# Exploring an antibody interface with a DUF4174 protein

The target was a DUF4174 domain-containing protein from Polaribacter.

Target sequence: MVFIGQNIEKHQWKHRVLLIFTDDKNADDFKDQIKVLSKEKEGLVERKLGVYQFTKNDFRVDFNEVWTSSNSLHRKYVNINDSFKVLLLGLDGGVKLEQNKVLSLEKLFTIIDGMPMRRSELKRKN

Starting antibody Fv, with heavy (HC) and light (LC) chains each numbered sequentially: VH: QVQLQESGPGLVKPSQTLSLTCSFSGFSLSESYEAYGWIRQPSGKGLEWLAHIDYRDNKYYNPSLKSRLTISKDTSKNQVSLKITSVTAADTAVYFCARLGKEGYDIDSWGQGTLVTVSS VL: DIQMTQSTSSLSASVGDRVTITCRASQSIRFALNWYQQKPGKAVKLLIYWADALESGVPSRFSGSGSGTDYTLTISSLQQEDFATYFCQQGFSTPITFGQGTKLEIK

Structure prediction before any mutation:
């Protein structure tokens, strides 16, 4: 059995997951995406959102400085012509959004806050 | 490869009940977290949402037809059904089965549609 | 109820043209706008969801934009298979509502 990068199935029913893929860590869209997310780290935590960042050869979790070697998830989700991609997985592990451009916080939070399990979380707080 | 197939009567007389069934293949309803429902289109006219049912069996109906509509889900048969009571000529349309995914009420899978004509 | 308006009911164009189709909501729908393609005798096909996300298997010549109340679908270089009717639809709240459609015809 080949261990392929971070096993994201462990997040099912515990976390929503945002996967960010780039060909180049120095690309403007990748830097912009990380900057957007970094402005609202508490909002990500409150929504139970884990963030994974991938290149073809490595990945990192959330905003960790250290990249870990990986050889699998980039190829699984990214076409050869895509230089940048974002995927949002819900608590059920299903893909809720896939796009090749920077995802704004407004759009991200609007999508998450409309999810059935998120609406239940918000009702319990009240 | 998800497939949705409508089954309906083709012809229904006025005042009768229209029954539609959508059969699913390529996945199991019992393991799905999406919503499923029905859209119709009268000839030469726009699309009209009728009803949908989510994975928790919450049912949502178009208010303009609500008293006439019943949606149900049968996971053992892998089917979703719609009934429309007291039909008139205004109910003549192509009826589409639909899967509503991705939390934006986007319809990511449509059946081919089945024509139902209400005529005496 | 949220009304969706496609101000253009029919649009003529030639293969290779750039085409833009517009859609307006009667109130803000905050990116919850979807685009569909309908051809006679074929299943309706989702093209764009959440205003600007491309559905899997849809050609990259299709793109969406907009927020709030104003949304557009763009076909960057029209192909022969793109002649169809295009509908917008809001996914913000029930009742789910559609635009009237824009029929794209060959010039």
């Amino acid at each position: 059995m080949v261990f392929i990068g971070q096993n994201i199935e462990k997040h099912q029913w515990k976390h929503r997951v945002l996967l960010i893929f780039t060909d180049d860590k120095n690309a403007d869209d990748f830097k912009d995406q990380i900057k957007v997310l970094s402005k609202e780290k508490e909002g990500l935590v409150e929504r139970k959102l884990g963030v994974y960042q991938f290149t073809k050869n490595d990945f990192r979790v959330d905003f960790n400085e250290v990249w870990t070697s990986s050889n699998s998830l980039h190829r699984k989700y990214v076409n050869i012509n895509d230089s940048f991609k974002v995927l949002l997985l819900g608590l059920d592990g299903g893909v809720k959004l896939e796009q090749n451009k920077v995802l704004s916080l407004e759009k991200l939070f609007t999508i998450i806050d409309g999810m059935p399990m998120r609406r239940s979380e918000l009702k319990r707080k009240n | 490869q998800v497939q949705l197939q409508e089954s309906g009567p083709g012809l229904v007389k006025p005042s009768q009940t229209l029954s539609l069934t959508c059969s699913f293949s390529g996945f199991s309803l019992s393991e799905s977290y999406e919503a499923y429902g029905w859209i119709r289109q009268p000839s030469g006219k726009g699309l009209e949402w009728l009803a949908h049912i989510d994975y928790r069996d919450n049912k949502y109906y178009n208010p303009s037809l609500k008293s006439r509509l019943t949606i149900s889900k049968d996971t053992s048969k892998n089917q979703v059904s719609l009934k429309i009571t007291s039909v008139t000529a205004a109910d003549t349309a192509v009826y589409f089965c639909a899967r509503l995914g991705k939390e934006g009420y986007d319809i990511d899978s449509w059946g081919q549609g089945t024509l139902v004509t209400v005529s005496s | 109820d949220i009304q969706m308006t496609q101000s253009t009911s029919s649009l003529s164009a030639s293969v290779g043209d750039r085409v833009t189709i517009t859609c307006r909501a009667s109130q803000s729908i905050r990116f919850a706008l979807n685009w569909y393609q309908q051809k006679p005798g074929k299943a309706v096909k989702l093209l764009i969801y959440w205003a600007d996300a491309l559905e899997s298997g849809v050609p990259s010549r299709f793109s969406g934009s907009g927020s709030g109340t104003d949304y557009t679908l763009t076909i960057s270089s029209l192909q022969q298979e793109d002649f169809a009717t295009y509908f917008c639809q809001q996914g913000f709240s029930t009742p789910i509502t559609f635009g009237q459609g824009t029929k794209l015809e060959i010039k």

Every structure and binding outcome described here was computed, not measured.

## Step 1: HC Tyr33 and HC Lys102

The variant with glutamate in place of HC Tyr33 and glycine in place of HC Lys102 was predicted to lose much of its affinity. The tyrosine had rested against target Trp13 and Asp92, while the lysine only grazed target Val95 and Lys96. No reliable binding pose emerged. Trading a ring for a negative charge beside Asp92 may have been costly, though glycine could also have loosened CDR-H3. The starting design remained the running best.

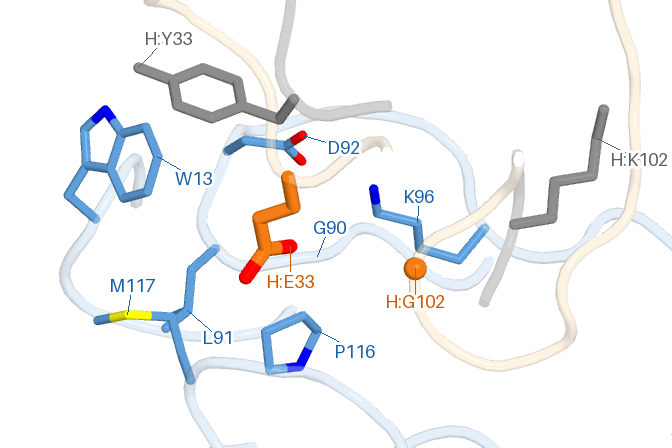
Glutamate in place of HC Tyr33 and glycine in place of HC Lys102, with old side chains gray, new ones orange, and target residues including Trp13, Asp92 and Lys96 blue. Here and below, any dashes link polar atoms that lie close in one sampled model; the text counts only contacts that most of the models share.

## Step 2: HC Tyr33 and LC Trp50

With tryptophan in place of HC Tyr33 and leucine in place of LC Trp50, the modelled complex seemed far more loosely bound. LC Trp50 had lain against target Leu97, Thr110 and Ile111, its backbone hydrogen-bonded to target Lys107. The variant could not be placed with confidence. Leucine may have covered too little of that largely hydrophobic patch, or the larger HC ring may have crowded target Trp13.

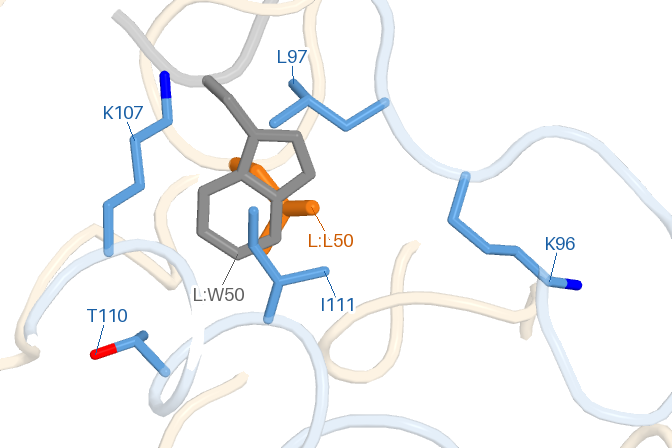
Leucine in place of LC Trp50, near target Leu97, Lys107, Thr110 and Ile111.

## Step 3: HC Gly101 and HC Asp106

Assessed with arginine in place of HC Gly101 and glycine in place of HC Asp106, the binder was predicted to far outperform the running best. Neither position held a steady contact with the target, before or after. Elsewhere, salt bridges appeared from HC Lys102 to target Asp92 and from HC Glu34 to target Lys96, although Glu34 also approached the like charge of Asp92. HC Arg56 lost its hydrogen bond to target Ser120, and LC Trp50 its packing against target Thr110.

The swaps probably acted indirectly, through the shape or charge of CDR-H3. Both were carried forward.

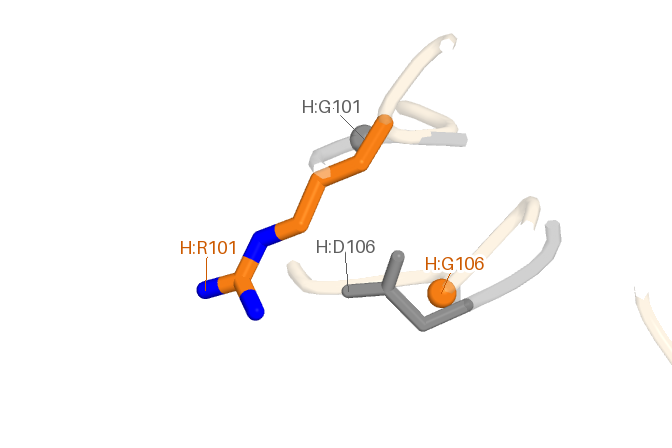
Arginine in place of HC Gly101 and glycine in place of HC Asp106, with no target residue near enough to draw.

## Step 4: HC Tyr55 and LC Asp52

Methionine in place of HC Tyr55 and asparagine in place of LC Asp52 were predicted to strongly disfavor complex formation. In the running best, the aspartate formed salt bridges with target Lys101 and Lys107, whereas the tyrosine merely brushed target Met117. The new pose was uncertain. Asparagine keeps roughly the shape of aspartate without its charge, so lost attraction is a plausible cause, though the HC swap may have contributed.

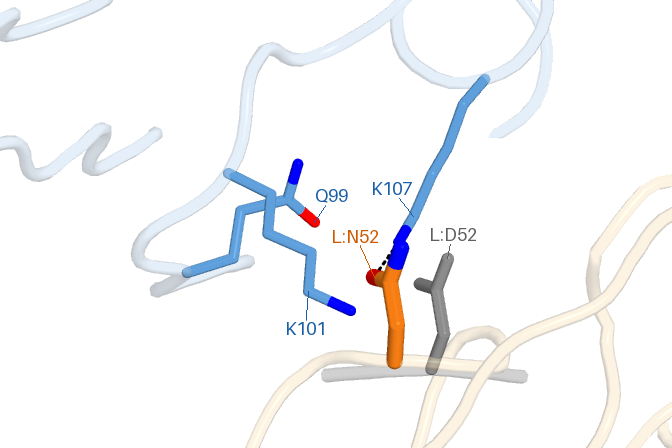
Asparagine in place of LC Asp52, near target Gln99, Lys101 and Lys107.

## Step 5: HC Glu103 and LC Asp52

Next came valine in place of HC Glu103 and arginine in place of LC Asp52. Predicted affinity worsened sharply. The glutamate had paired with target Lys96 and nestled against target Met115 and Pro116. No dependable pose was found, but chemistry suggests trouble on both chains: valine cannot form a salt bridge, and arginine would bring positive charge toward target Lys101 and Lys107.

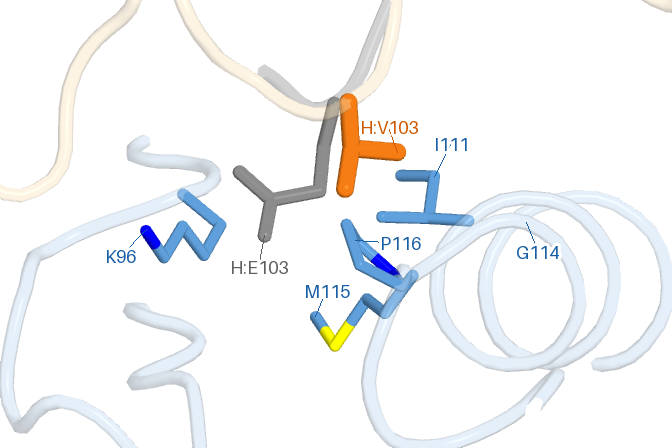
Valine in place of HC Glu103, overlaid on the earlier design's pose near target Lys96, Met115 and Pro116.

## Step 6: HC Tyr33 and LC Ala53

The variant with lysine in place of HC Tyr33 and aspartate in place of LC Ala53 was computed to lose a great deal of affinity. The alanine had lightly touched target Leu97, Glu98, Gln99 and Lys107. The new contacts were unresolved. Flexible lysine may have been a poor substitute for a flat ring against target Trp13, and aspartate may have been repelled by target Glu98.

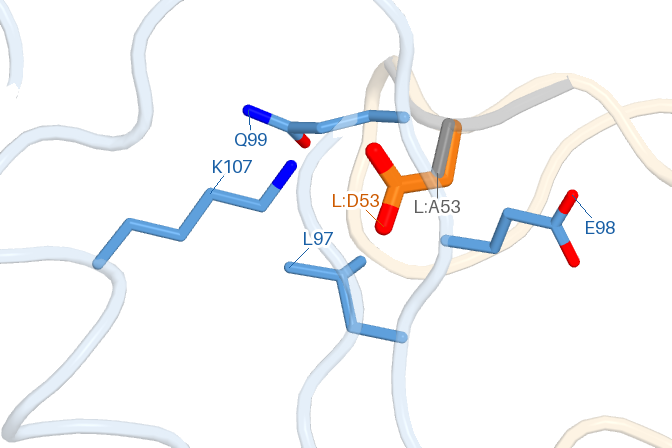
Aspartate in place of LC Ala53, overlaid on the earlier design's pose near target Leu97, Glu98, Gln99 and Lys107.

## Step 7: LC Trp50 and LC Asp52

With methionine in place of LC Trp50 and tyrosine in place of LC Asp52, the predicted complex seemed much more loosely bound. These CDR-L2 positions had supplied packing against target Leu97 and Ile111 and charge pairing with target Lys101 and Lys107. Methionine is narrower than tryptophan and tyrosine is uncharged, so either swap could explain why no convincing pose remained.

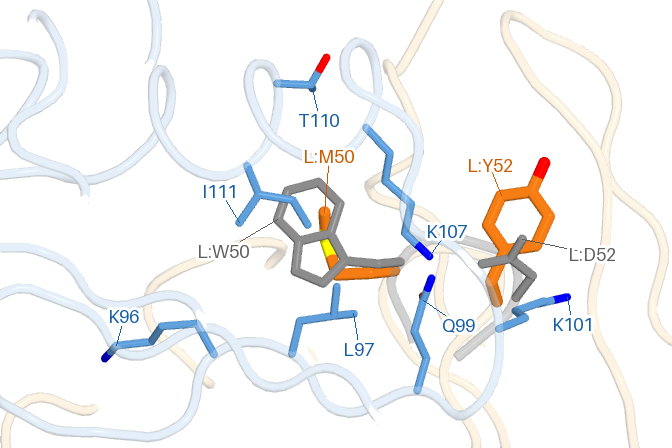
Methionine in place of LC Trp50 and tyrosine in place of LC Asp52, overlaid on the earlier design's pose near target Leu97, Lys101, Lys107 and Ile111.

## Step 8: HC Tyr33 and LC Ala53

Assessed with histidine in place of HC Tyr33 and serine in place of LC Ala53, the binder was predicted to underperform the running best. Serine gained hydrogen bonds to target Gln99 and Lys107, but histidine only skimmed target Trp13 and Asp92. HC Glu34 also lost its salt bridge to target Lys96, along with its unfavorable closeness to Asp92. The new hydrogen bonds apparently did not repay these losses, perhaps because polar groups must give up bonds to water to make them.

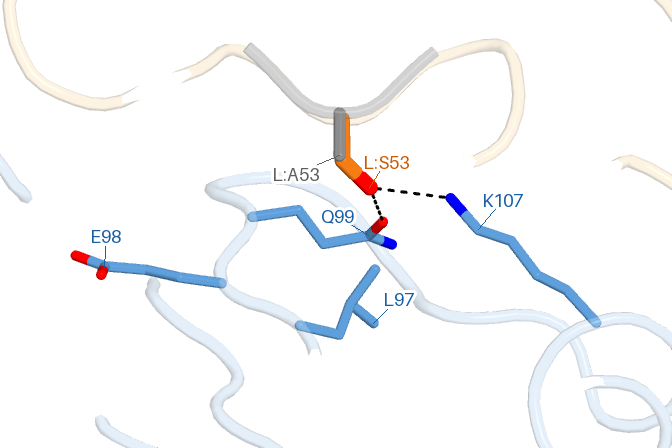
Serine in place of LC Ala53, near target Leu97, Glu98, Gln99 and Lys107.

## Step 9: LC Arg30 and LC Leu54

Tyrosine in place of LC Arg30 and asparagine in place of LC Leu54 were expected to heavily disfavor complex formation. In the running best, the arginine scarcely reached target Thr110, and the leucine made only glancing contact with target Glu98. The variant had no trustworthy pose, and such faint contacts do not explain so large a drop.

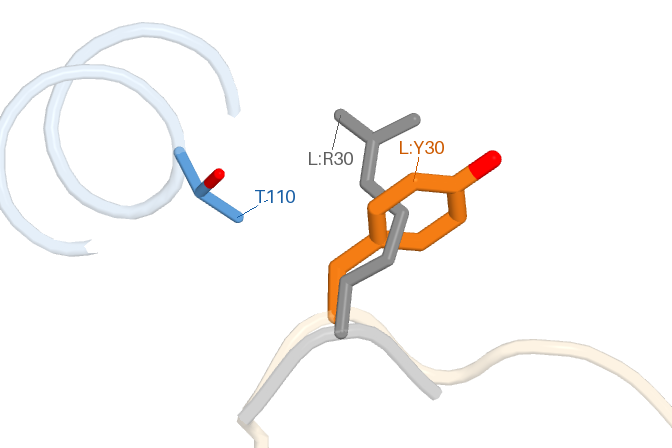
Tyrosine in place of LC Arg30, near target Thr110.

## Step 10: LC Arg30 and LC Phe31

This step paired tyrosine in place of LC Arg30 with serine in place of LC Phe31. Computed affinity worsened greatly. The phenylalanine had leaned on target Glu106 and Lys107, whose side-chain carbons can support a ring. Serine probably offered too little surface, though the new arrangement was unclear. The tyrosine swap, shared with step 9, may also have done harm.

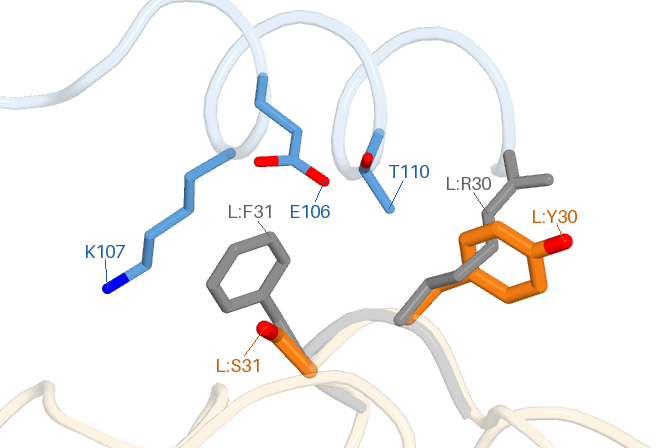
Tyrosine in place of LC Arg30 and serine in place of LC Phe31, overlaid on the earlier design's pose near target Glu106, Lys107 and Thr110.

## Step 11: HC Glu103 and LC Trp50

The variant with tyrosine in place of HC Glu103 and glutamate in place of LC Trp50 was predicted to lose affinity by a wide margin. It lacked a well-defined pose. One swap removed a charged partner of target Lys96, and the other put a charge where a ring had covered target Leu97 and Ile111. Burying an unpaired carboxylate is expensive, which may account for part of the loss.

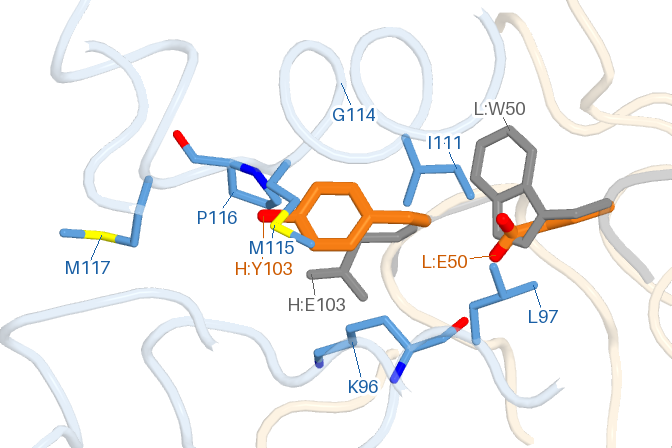
Tyrosine in place of HC Glu103 and glutamate in place of LC Trp50, overlaid on the earlier design's pose near target Lys96, Leu97, Ile111 and Met115.

## Step 12: LC Tyr49 and LC Trp50

With arginine in place of LC Tyr49 and leucine in place of LC Trp50, the modelled complex seemed far less tightly bound. The tyrosine, a framework residue, had pressed against target Leu97 and hydrogen-bonded to the backbone of target Glu98. The variant could not be positioned reliably, possibly because Leu97 had lost the cover of these neighboring rings.

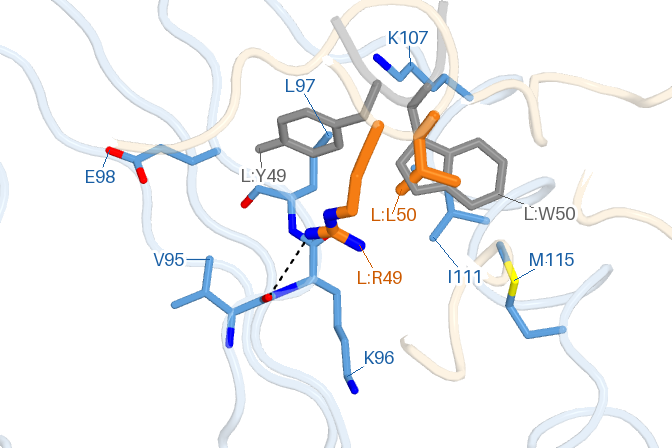
Arginine in place of LC Tyr49 and leucine in place of LC Trp50, near target Leu97, Glu98 and Ile111.

## Step 13: LC Arg30 and LC Tyr49

Assessed with glycine in place of LC Arg30 and aspartate in place of LC Tyr49, the binder fell far behind the running best in predicted binding. Its pose was doubtful. Aspartate was probably too short and polar to replace the ring against target Leu97, and it could have repelled target Glu98. The arginine's contact was marginal, but its removal may have mattered too.

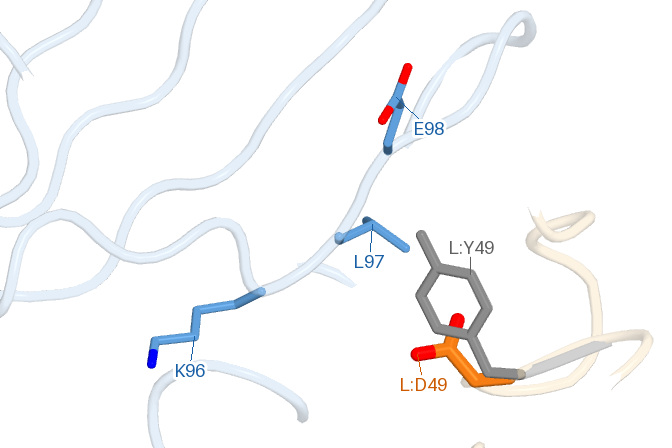
Aspartate in place of LC Tyr49, near target Lys96, Leu97 and Glu98.

## Step 14: LC Tyr49 and LC Trp50

Lysine in place of LC Tyr49 and methionine in place of LC Trp50 were predicted to work strongly against complex formation. As in step 12, the rings beside target Leu97 were gone and no credible pose emerged. Flexible chains lose more freedom on binding than rigid rings do, which may have added to the cost of lost packing.

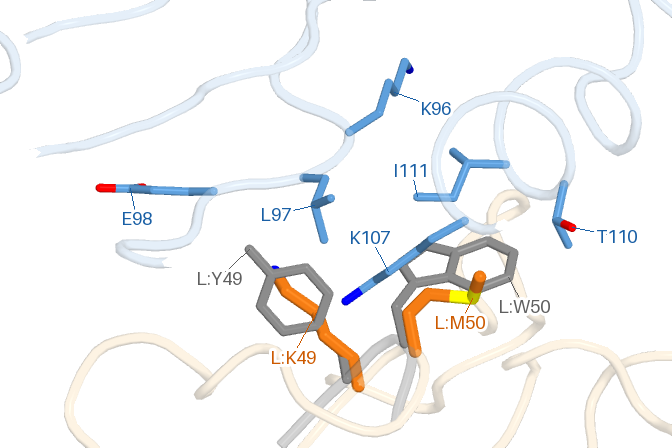
Lysine in place of LC Tyr49 and methionine in place of LC Trp50, near target Leu97, Glu98 and Ile111.

## Step 15: LC Arg30 and LC Phe92

Next came lysine in place of LC Arg30 and glutamate in place of LC Phe92. Predicted affinity improved. Lysine, like arginine, only brushed target Thr110, and LC position 92 made no lasting target contact in either form. However, LC Phe31 gained packing against Thr110, suggesting a small adjustment of CDR-L1. Neither swap could be credited alone, and both joined the running best.

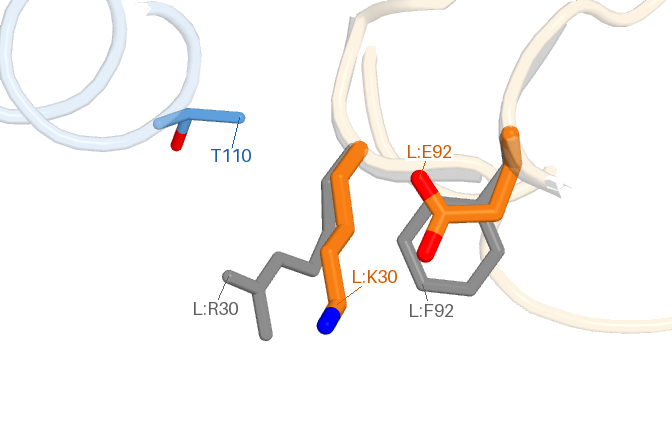
Lysine in place of LC Arg30 and glutamate in place of LC Phe92, shown with target Thr110.

## Step 16: LC Phe31 and LC Tyr49

The variant with isoleucine in place of LC Phe31 and tryptophan in place of LC Tyr49 was expected to lose much of its affinity. Both replacements were hydrophobic, yet no clear pose resulted. Branched isoleucine may have fitted poorly where the ring had met target Glu106, Lys107 and Thr110. Tryptophan, bulkier than tyrosine and lacking its hydroxyl, may have disrupted the contacts with target Leu97 and Glu98.

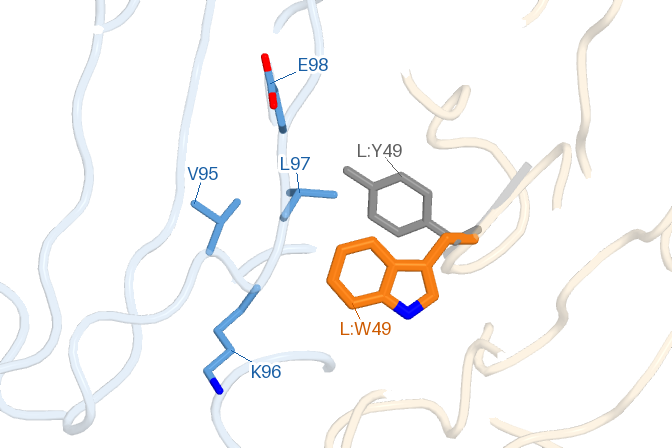
Tryptophan in place of LC Tyr49, near target Val95, Lys96, Leu97 and Glu98.

## The overall best design

The best design combined the swaps from steps 3 and 15: HC Arg101, HC Gly106, LC Lys30 and LC Glu92. It was predicted to be far better than the start, with moderate confidence in its interface.

Final sequence: VH: QVQLQESGPGLVKPSQTLSLTCSFSGFSLSESYEAYGWIRQPSGKGLEWLAHIDYRDNKYYNPSLKSRLTISKDTSKNQVSLKITSVTAADTAVYFCARLRKEGYGIDSWGQGTLVTVSS VL: DIQMTQSTSSLSASVGDRVTITCRASQSIKFALNWYQQKPGKAVKLLIYWADALESGVPSRFSGSGSGTDYTLTISSLQQEDFATYFCQQGESTPITFGQGTKLEIK

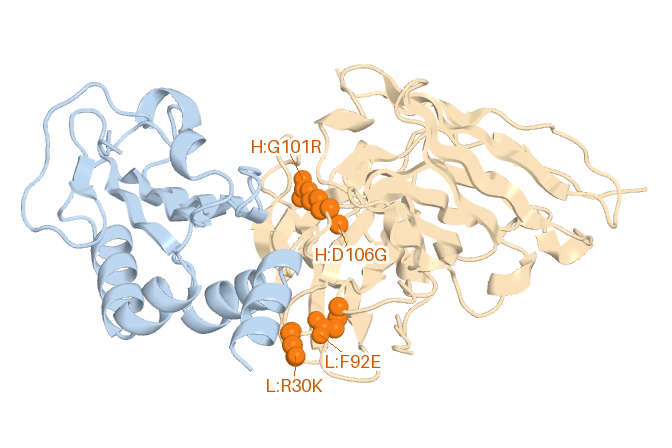
The whole final complex, with the target pale blue, the binder pale orange and side chains that differ from the start as orange spheres.

## What this target wants from a binder

The predictions favored aromatic packing: LC Tyr49 and Trp50 over target Leu97, with Trp50 also reaching target Ile111; LC Phe31 along the target helix at Glu106, Lys107 and Thr110; and HC Tyr33 against target Trp13 and Asp92.

They also favored complementary charges: acidic LC Asp52 for target Lys101 and Lys107, acidic HC Glu103 for target Lys96, and basic HC Lys102 for target Asp92.

They argued against replacing those rings with small, flexible or charged side chains, and against neutralizing or reversing those charges. Even variants with different rings fared worse, though swaps always came in pairs, so each position's preference remains an inference. The predicted gains came from keeping this core and changing loop residues with little or no target contact of their own.